Engineer: How does a binder cover a stretch of greasy helical surface while also suiting the charged side chains around it? That is the problem posed by this site on the UPF0236 family transposase-like protein from Senegalimassilia anaerobia.

The target sequence is: MADSIIMERVADAATECFCAELVKTEDLGAFEALVAAAMRKIAAGVLRRCIERFDAELVGNMPRGWSVHERAVRTLVTLVGGIAFVRTVFRDEFGRRRALADELLGIPPRARVSPGRS

The starting minibinder, two helices joined by a loop, is: QDIVYEALRALLQAYILLARFIRRFYRQGKISRRRMRKMIRRLSRYFLALVRFLIRIDRVRRRLRRRRRRR

Computed backbone of the complex, before any changes:
Amino acid sequence: MADSIIMERVADAATECFCAELVKTEDLGAFEALVAAAMRKIAAGVLRRCIERFDAELVGNMPRGWSVHERAVRTLVTLVGGIAFVRTVFRDEFGRRRALADELLGIPPRARVSPGRS
Amino acid sequence: QDIVYEALRALLQAYILLARFIRRFYRQGKISRRRMRKMIRRLSRYFLALVRFLIRIDRVRRRLRRRRRRR
């Protein structure tokens, strides 16, 4: 009931805050940086909530013989910046730990990332 | 209950508002037409990347819903 209203209101409020700052900006470089930051911030918040609700659906439809091992933060580096979200690490029927949300979304397993080597 | 649709709507509303603000800045003479187009192009690229991600989530959710209907 209120979930869609809450997500929309968060996006609107954040956008209005950034628009107010943009009106005050007299420097072109700062203006461009603020626009990029606004989209990044709003996108991160909306995507985090969407992924977390998606993960809740996965828990509610967990495969037979699976159990919840833990809930853990995953961070992704995306085109719009880094996003962080909490999702479930399951234990499958063989006792192996599986981040089902990551697998279904095509996110590779956790690995160290060196900024200068990719 | 349609988390993908609500996320897309929220992002689209933010995109439209930011694009309108950029165009207003151009009308006020604060940025050039070339700069305005460049900024809108960048904003559009960000939005399209987000849409692609949401489409992937939607595809997975549709598979899960089909499995639930067969139970």
């Amino acid at each position: 009931m209120a979930d869609s209203i809450i997500m929309e209101r968060v996006a609107d409020a954040a956008t209005e805050c950034f628009c107010a700052e943009l009106v005050k900006t007299e420097d072109l470089g700062a203006f461009e940086a603020l626009v990029a930051a606004a989209m990044r911030k709003i996108a991160a918040g909306v995507l985090r909530r969407c992924i977390e609700r998606f993960d809740a659906e996965l828990v509610g439809n967990m495969p037979r013989g699976w159990s919840v091992h833990e809930r853990a933060v995953r961070t992704l580096v995306t085109l719009v910046g880094g996003i962080a979200f909490v999702r479930t690490v399951f234990r499958d029927e063989f006792g192996r730990r599986r981040a089902l949300a990551d697998e279904l979304l095509g996110i590779p397993p956790r690995a160290r990332v060196s900024p200068g080597r990719s | 209950q349609d988390i993908v649709y609500e996320a897309l709507r929220a992002l689209l509303q933010a995109y439209i508002l930011l694009a309108r603000f950029i165009r207003r800045f151009y009308r006020q003479g604060k940025i050039s037409r070339r700069r305005m187009r460049k900024m809108i192009r960048r904003l559009s690229r960000y939005f399209l990347a987000l849409v692609r991600f949401l489409i992937r989530i939607d595809r997975v959710r549709r598979r899960l819903r089909r499995r639930r209907r067969r139970r």

Analyst: Every structure and binding outcome here comes from computation, and none is measured. Each step is compared with the template, meaning the best design so far.

Engineer: The first step is p.Ile3Phe/p.Ala14Pro/p.Ile57Val. Binder Ile3 lies against target Cys50, Arg53 and Phe54, Ala14 against target Ile42, and Ile57 against target Phe54 and Leu105. What happens?

Analyst: Predicted affinity rises sharply, and this becomes the template. All three positions keep their partners, and Phe3 also reaches target Glu57. Proline usually strains a helix, yet it is accommodated here. The first helix may settle more snugly, but no edit can be credited individually.

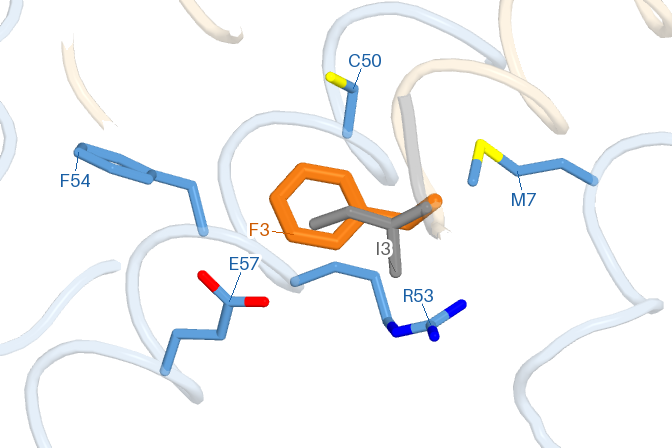
The p.Ile3Phe edit beside target Cys50, Arg53, Phe54 and Glu57, with the old side chain gray, the new one orange and target residues blue. Throughout, dashed lines are the polar contacts of just the one model drawn; only those that persist from model to model count as bonds in the text.

Engineer: In the binder's second helix, Leu54 rests on target Cys50. What does p.Leu54Ile do?

Analyst: It is predicted to destabilize the complex greatly. Ile54 only grazes target Val46 and Cys50. Isoleucine branches closer to the backbone than leucine, so it probably fills this space poorly despite being the same size.

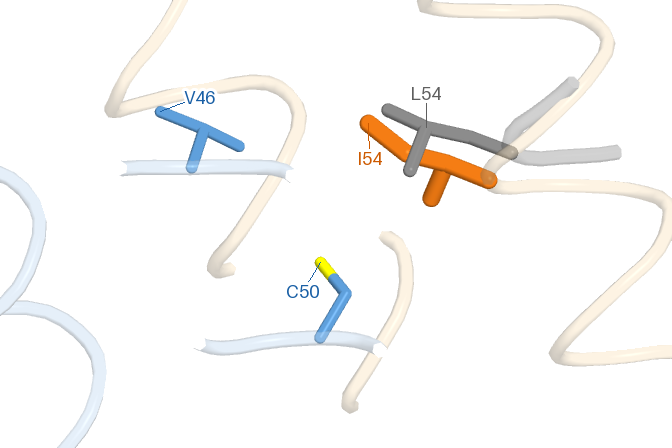
The p.Leu54Ile edit with target Val46 and Cys50.

Engineer: And p.Glu6Asp/p.Phe25Tyr/p.Met39Gln? Binder Glu6 touches target Ser4 and forms a salt bridge with Arg53. Binder Phe25 meets target Phe31, and binder Met39 covers target Phe31, Glu32 and Val35.

Analyst: Predicted affinity falls steeply. The shorter Asp6 loses the bridge, Tyr25 hydrogen-bonds to the backbone of target Thr25, and Gln39 bonds to target Glu32 but leaves Phe31 and Val35. The new hydrogen bonds apparently cannot repay the lost ion pair and nonpolar contact.

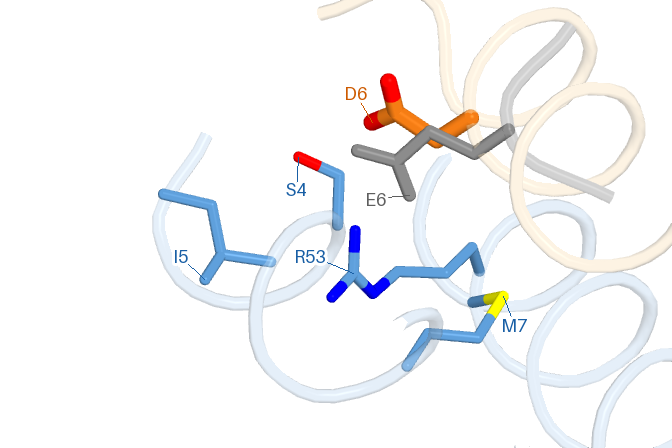
The p.Glu6Asp edit near target Ser4 and Arg53.

Engineer: Consider p.Phe3Leu/p.Leu17Ser/p.Phe21Ala, all in the binder's first helix. Phe3 contacts target Cys50, Arg53, Phe54 and Glu57, Leu17 target Thr15, and Phe21 target Cys19, Leu22 and Val23.

Analyst: Predicted affinity rises, and the template takes all three edits. Leu3 gives up only target Glu57, while Ser17 and Ala21 hardly reach the target. Binder Ala10 gains target Val46, and binder Phe25 gains target Leu28. Less bulk may let the helix seat better, though the edits' effects cannot be separated.

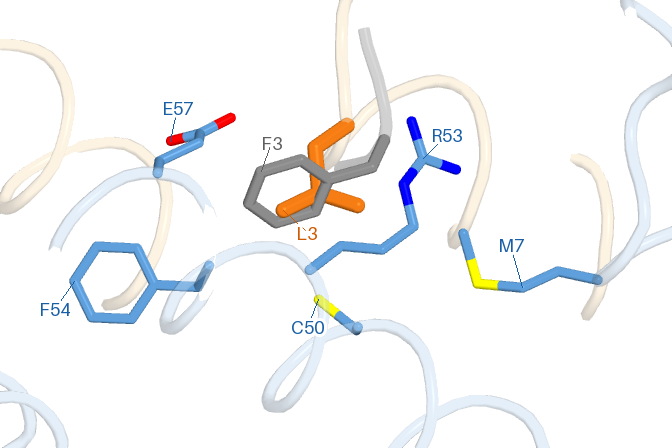
The p.Phe3Leu edit among target Cys50, Arg53, Phe54 and Glu57.

Engineer: What about p.Leu3Trp/p.Phe25Lys/p.Arg68Leu? Binder Leu3 sits on target Cys50, Arg53 and Phe54, Phe25 on target Leu28 and Phe31, and Arg68 on target Asn61.

Analyst: That combination is predicted to destabilize the complex. Trp3 adds a hydrogen bond to target Glu57, Lys25 bonds to the backbone of target Thr25 but loses Leu28, and Leu68 stays by target Asn61. Binder Ala7 and Ala10 lose contacts, so tryptophan may wedge the helix outward. A charge beside target Phe31 could also be costly.

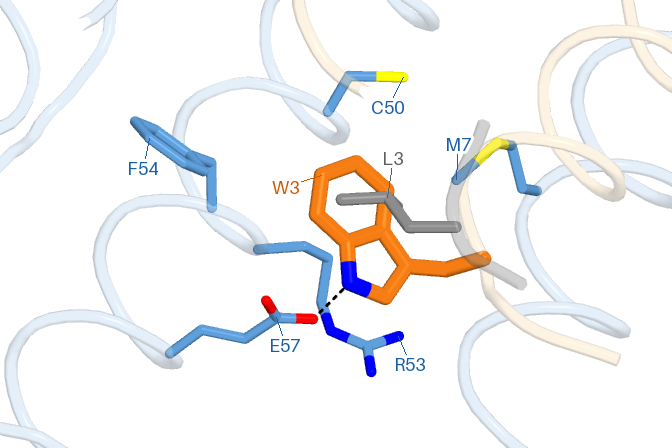
The p.Leu3Trp edit with target Cys50, Arg53, Phe54 and Glu57.

Engineer: Binder Ala49 just brushes Leu79 in a target loop. How does p.Ala49Phe fare?

Analyst: Predicted affinity is essentially unchanged, so the template keeps alanine. The ring spreads over target Thr78, Leu79 and Val80, but binder Ala7 and Ala10 lose target Cys50 and Val46, respectively. The gains and losses may cancel.

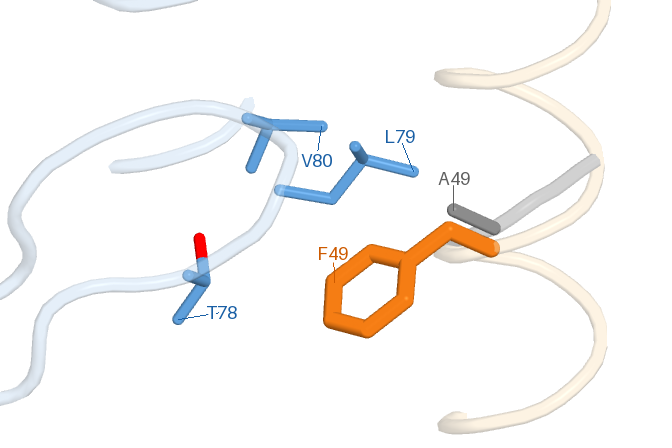
The p.Ala49Phe edit beside target Thr78, Leu79 and Val80.

Engineer: In the binder's loop, Lys30 forms a salt bridge with target Glu26. What follows from p.Lys30His?

Analyst: A large fall in predicted affinity. His30 finds no lasting partner on the target. Histidine is shorter and mostly uncharged at neutral pH, which suggests that lysine's reach and charge help secure this end of the binder.

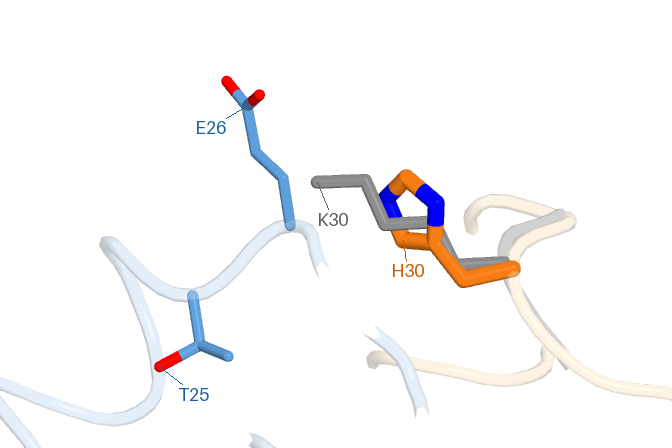
The p.Lys30His edit near target Thr25 and Glu26.

Engineer: Take p.Arg9Ala/p.Arg24Glu/p.Phe25Tyr. Binder Arg9 pairs with the charge of target Glu8, Arg24 skims target Val23, and Phe25 leans on target Leu28 and Phe31.

Analyst: Predicted affinity falls. Ala9 loses the salt bridge, and Glu24 settles against target Val23. Tyr25 trades target Leu28 for Val23 and Thr25, bonding to the latter's backbone. The missing bridge is a plausible cost, as is moving negative charge toward an acidic target, but neither is isolated.

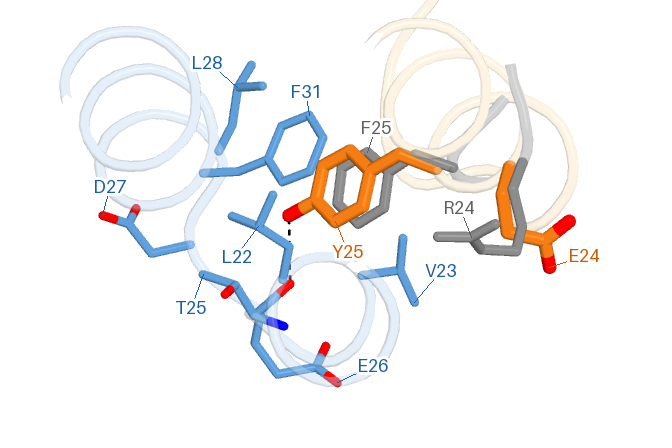
The p.Arg24Glu/p.Phe25Tyr edits with target Val23, Thr25, Leu28 and Phe31.

Engineer: Binder Leu18 nestles against target Ala38 and Met39. What comes of p.Leu18Val?

Analyst: It is predicted to destabilize the complex severely. Val18 leaves both partners and touches target Phe18 instead, and the bridge from binder Lys30 to target Glu26 disappears. Valine seems too short for the original spot, and the resulting shift may extend to the loop.

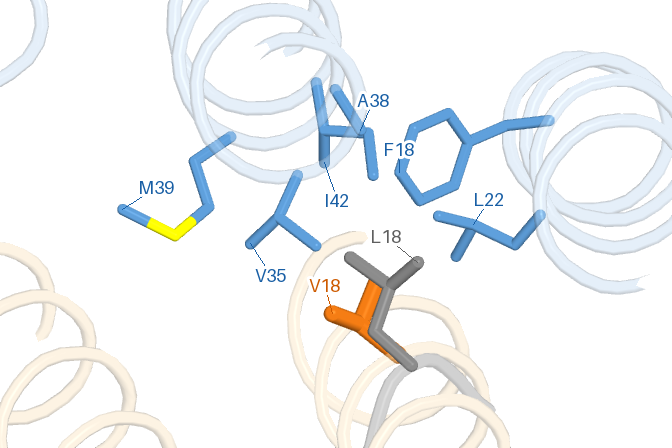
The p.Leu18Val edit amid target Phe18, Ala38 and Met39.

Engineer: Binder Leu50 lies against target Ala43, Leu47 and Val80. What comes of p.Leu50Ala?

Analyst: This edit is predicted to stabilize the complex, and it joins the template. Ala50 retains only target Leu47, but binder Leu11, Tyr15 and Arg42 gain target Ala43, Met39 and Ala36, respectively. Leucine may have been propping the surfaces apart.

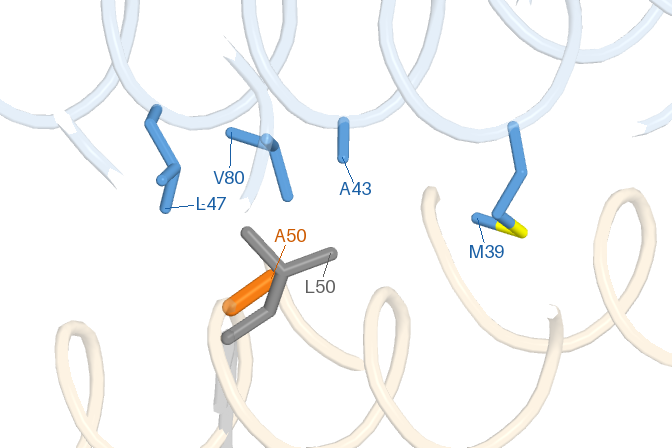
The p.Leu50Ala edit facing target Ala43, Leu47 and Val80.

Engineer: Next is p.Pro14Lys/p.Val57Leu/p.Leu64Arg. Binder Pro14 now touches target Ala11, Thr15 and Ile42, Val57 target Cys50, Phe54 and Leu105, and Leu64 target Phe54 and Leu104.

Analyst: Predicted affinity falls a long way. Lys14 loses target Thr15, while Leu57 keeps the same partners. Arg64 abandons its hydrophobic pair for target Leu58 and a hydrogen bond to the backbone of Asn61. Long charged side chains probably suit these largely nonpolar spots poorly, although the extra bulk of Leu57 may contribute.

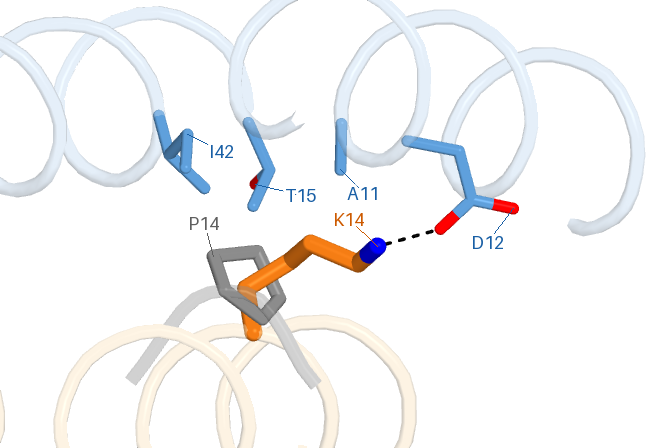
The p.Pro14Lys edit beside target Ala11, Thr15 and Ile42.

Engineer: And p.Lys30Glu/p.Ile31Asp/p.Lys38Pro? Binder Lys30 bridges to target Glu26, Ile31 touches target Leu28, and Lys38 has no consistent target partner.

Analyst: Predicted affinity falls drastically. The binder's placement is too uncertain for new contacts to be read. Repulsion from target Glu26, an acid beside target Leu28 and a proline in the binder's second helix are all possible causes on chemical grounds.

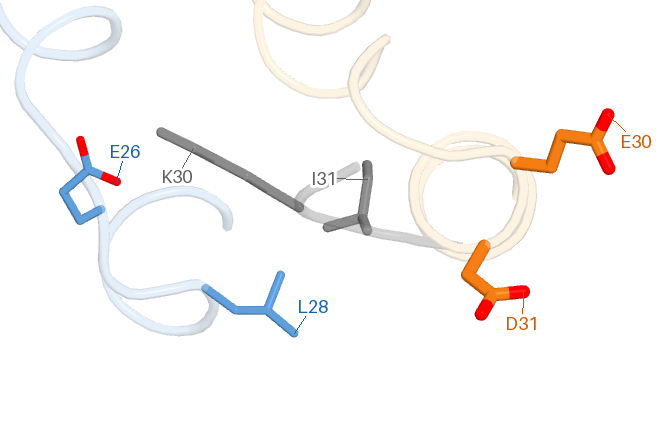
The p.Lys30Glu/p.Ile31Asp edits, overlaid on the template's pose, near target Glu26 and Leu28.

Engineer: What of p.Arg9Lys/p.Tyr15Glu/p.Ala50Thr? Binder Arg9 forms its salt bridge with target Glu8, Tyr15 rests on target Met39, and Ala50 on target Leu47.

Analyst: Together they are predicted to destabilize the complex. Lys9 scarcely reaches target Glu8, and Glu15 makes no stable contact. Thr50 picks up target Ala43 as binder Leu11 loses it. That fits the idea of crowding at binder position 50, but the lost bridge or aromatic contact could matter as much.

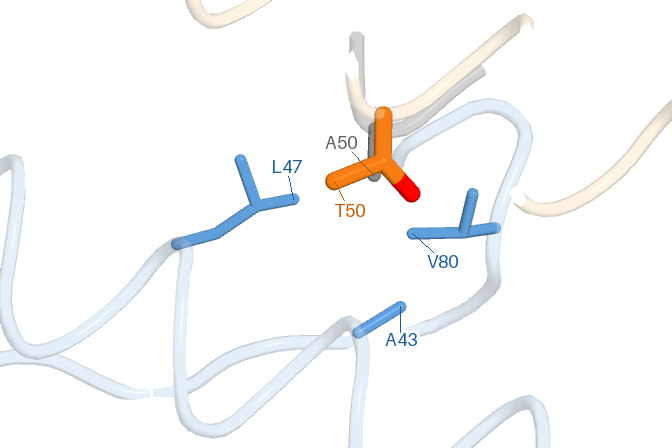
The p.Ala50Thr edit with target Ala43, Leu47 and Val80.

Engineer: Then comes p.Ala10Tyr/p.Phe25Tyr/p.Met39Leu. Binder Ala10 sits among target Met7, Glu8 and Val46, Phe25 by target Leu28 and Phe31, and binder Met39 by target Phe31 and Glu32.

Analyst: Predicted affinity falls sharply. Tyr10 loses target Val46 and bonds to the backbone of target Ser4. Tyr25 swaps target Leu28 for backbone bonds to Leu22 and Thr25, while Leu39 keeps its neighbors. Binder Pro14 parts from target Ala11 and Thr15, suggesting that the large Tyr10 lifts the helix.

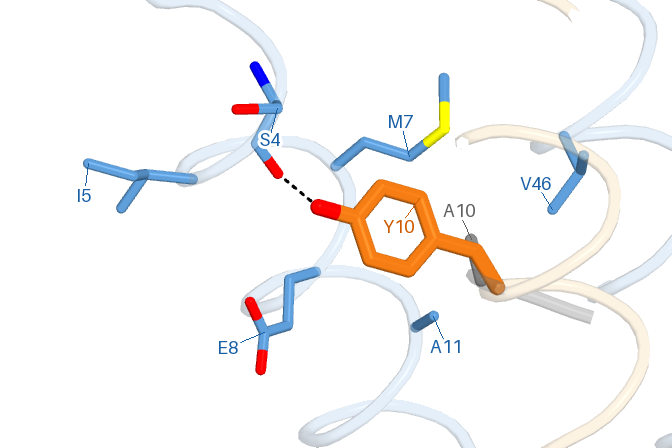
The p.Ala10Tyr edit among target Ser4, Met7, Glu8 and Val46.

Engineer: What does p.Phe25Tyr do alone, with the binder's original ring against target Leu28 and Phe31?

Analyst: Predicted affinity holds about level, and the template stays. Tyr25 keeps target Phe31 and exchanges Leu28 for hydrogen bonds to the backbone of target Thr25 and Glu26, seemingly an even trade. The earlier losses involving this edit therefore probably stem from its companions.

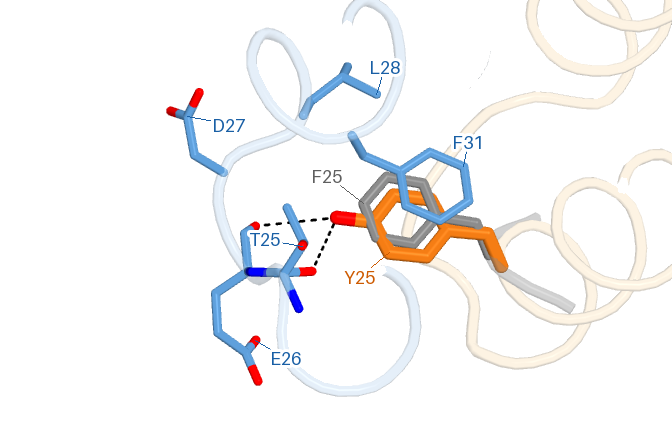
The p.Phe25Tyr edit beside target Thr25, Glu26, Leu28 and Phe31.

Engineer: Near the binder's C terminus, Arg68 touches target Asn61. How about p.Arg68Leu alone?

Analyst: It is predicted to leave the complex about as stable as before, so arginine stays. Leu68 also touches target Asn61, suggesting that this contact needs no charge. The earlier loss with p.Leu3Trp/p.Phe25Lys/p.Arg68Leu more likely comes from one or both of the other edits.

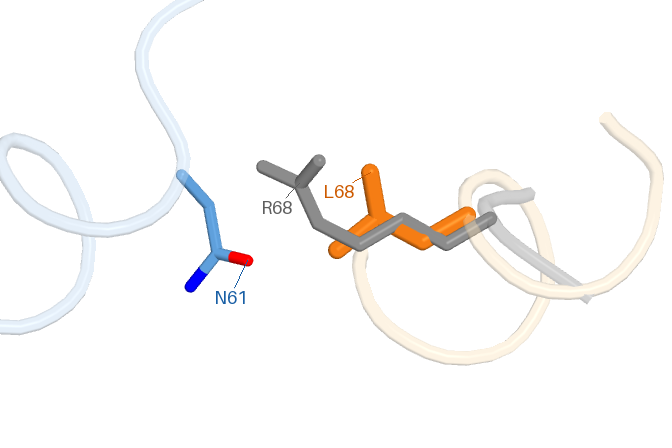
The p.Arg68Leu edit next to target Asn61.

Engineer: Which design is best overall?

Analyst: The template carrying p.Ile3Leu/p.Ala14Pro/p.Leu17Ser/p.Phe21Ala/p.Leu50Ala/p.Ile57Val, whose predicted affinity is far above that of the start.

Its sequence is: QDLVYEALRALLQPYISLARAIRRFYRQGKISRRRMRKMIRRLSRYFLAAVRFLIRVDRVRRRLRRRRRRR

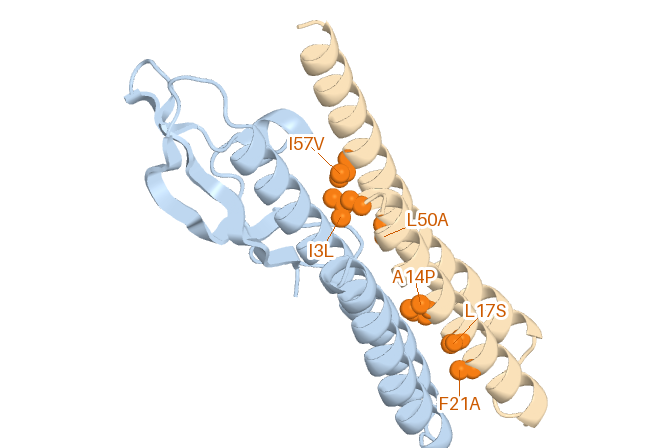
The whole final complex, with the target pale blue, the binder pale orange and side chains that differ from the start as orange spheres.

Engineer: So what does this target want from a binder?

Analyst: The predictions favor a closely fitted nonpolar face with salt bridges at its edges. Single edits give the clearest support to binder Leu18 against target Ala38 and Met39, binder Leu54 against target Leu47 and Cys50, binder Lys30 opposite target Glu26, and a small alanine at binder position 50. Either phenylalanine or tyrosine serves at binder position 25, over target Phe31.

Combined edits suggest, less firmly, keeping binder positions 10 and 14 compact, positions 3, 39, 57 and 64 hydrophobic, and binder Glu6 and Arg9 paired with target Arg53 and Glu8. The predictions disfavor beta-branched replacements for the two key leucines, loss of the positive charge at binder position 30, and added bulk where the helices approach closely. They give no reason to add a contact or hydrogen bond if it displaces good packing elsewhere.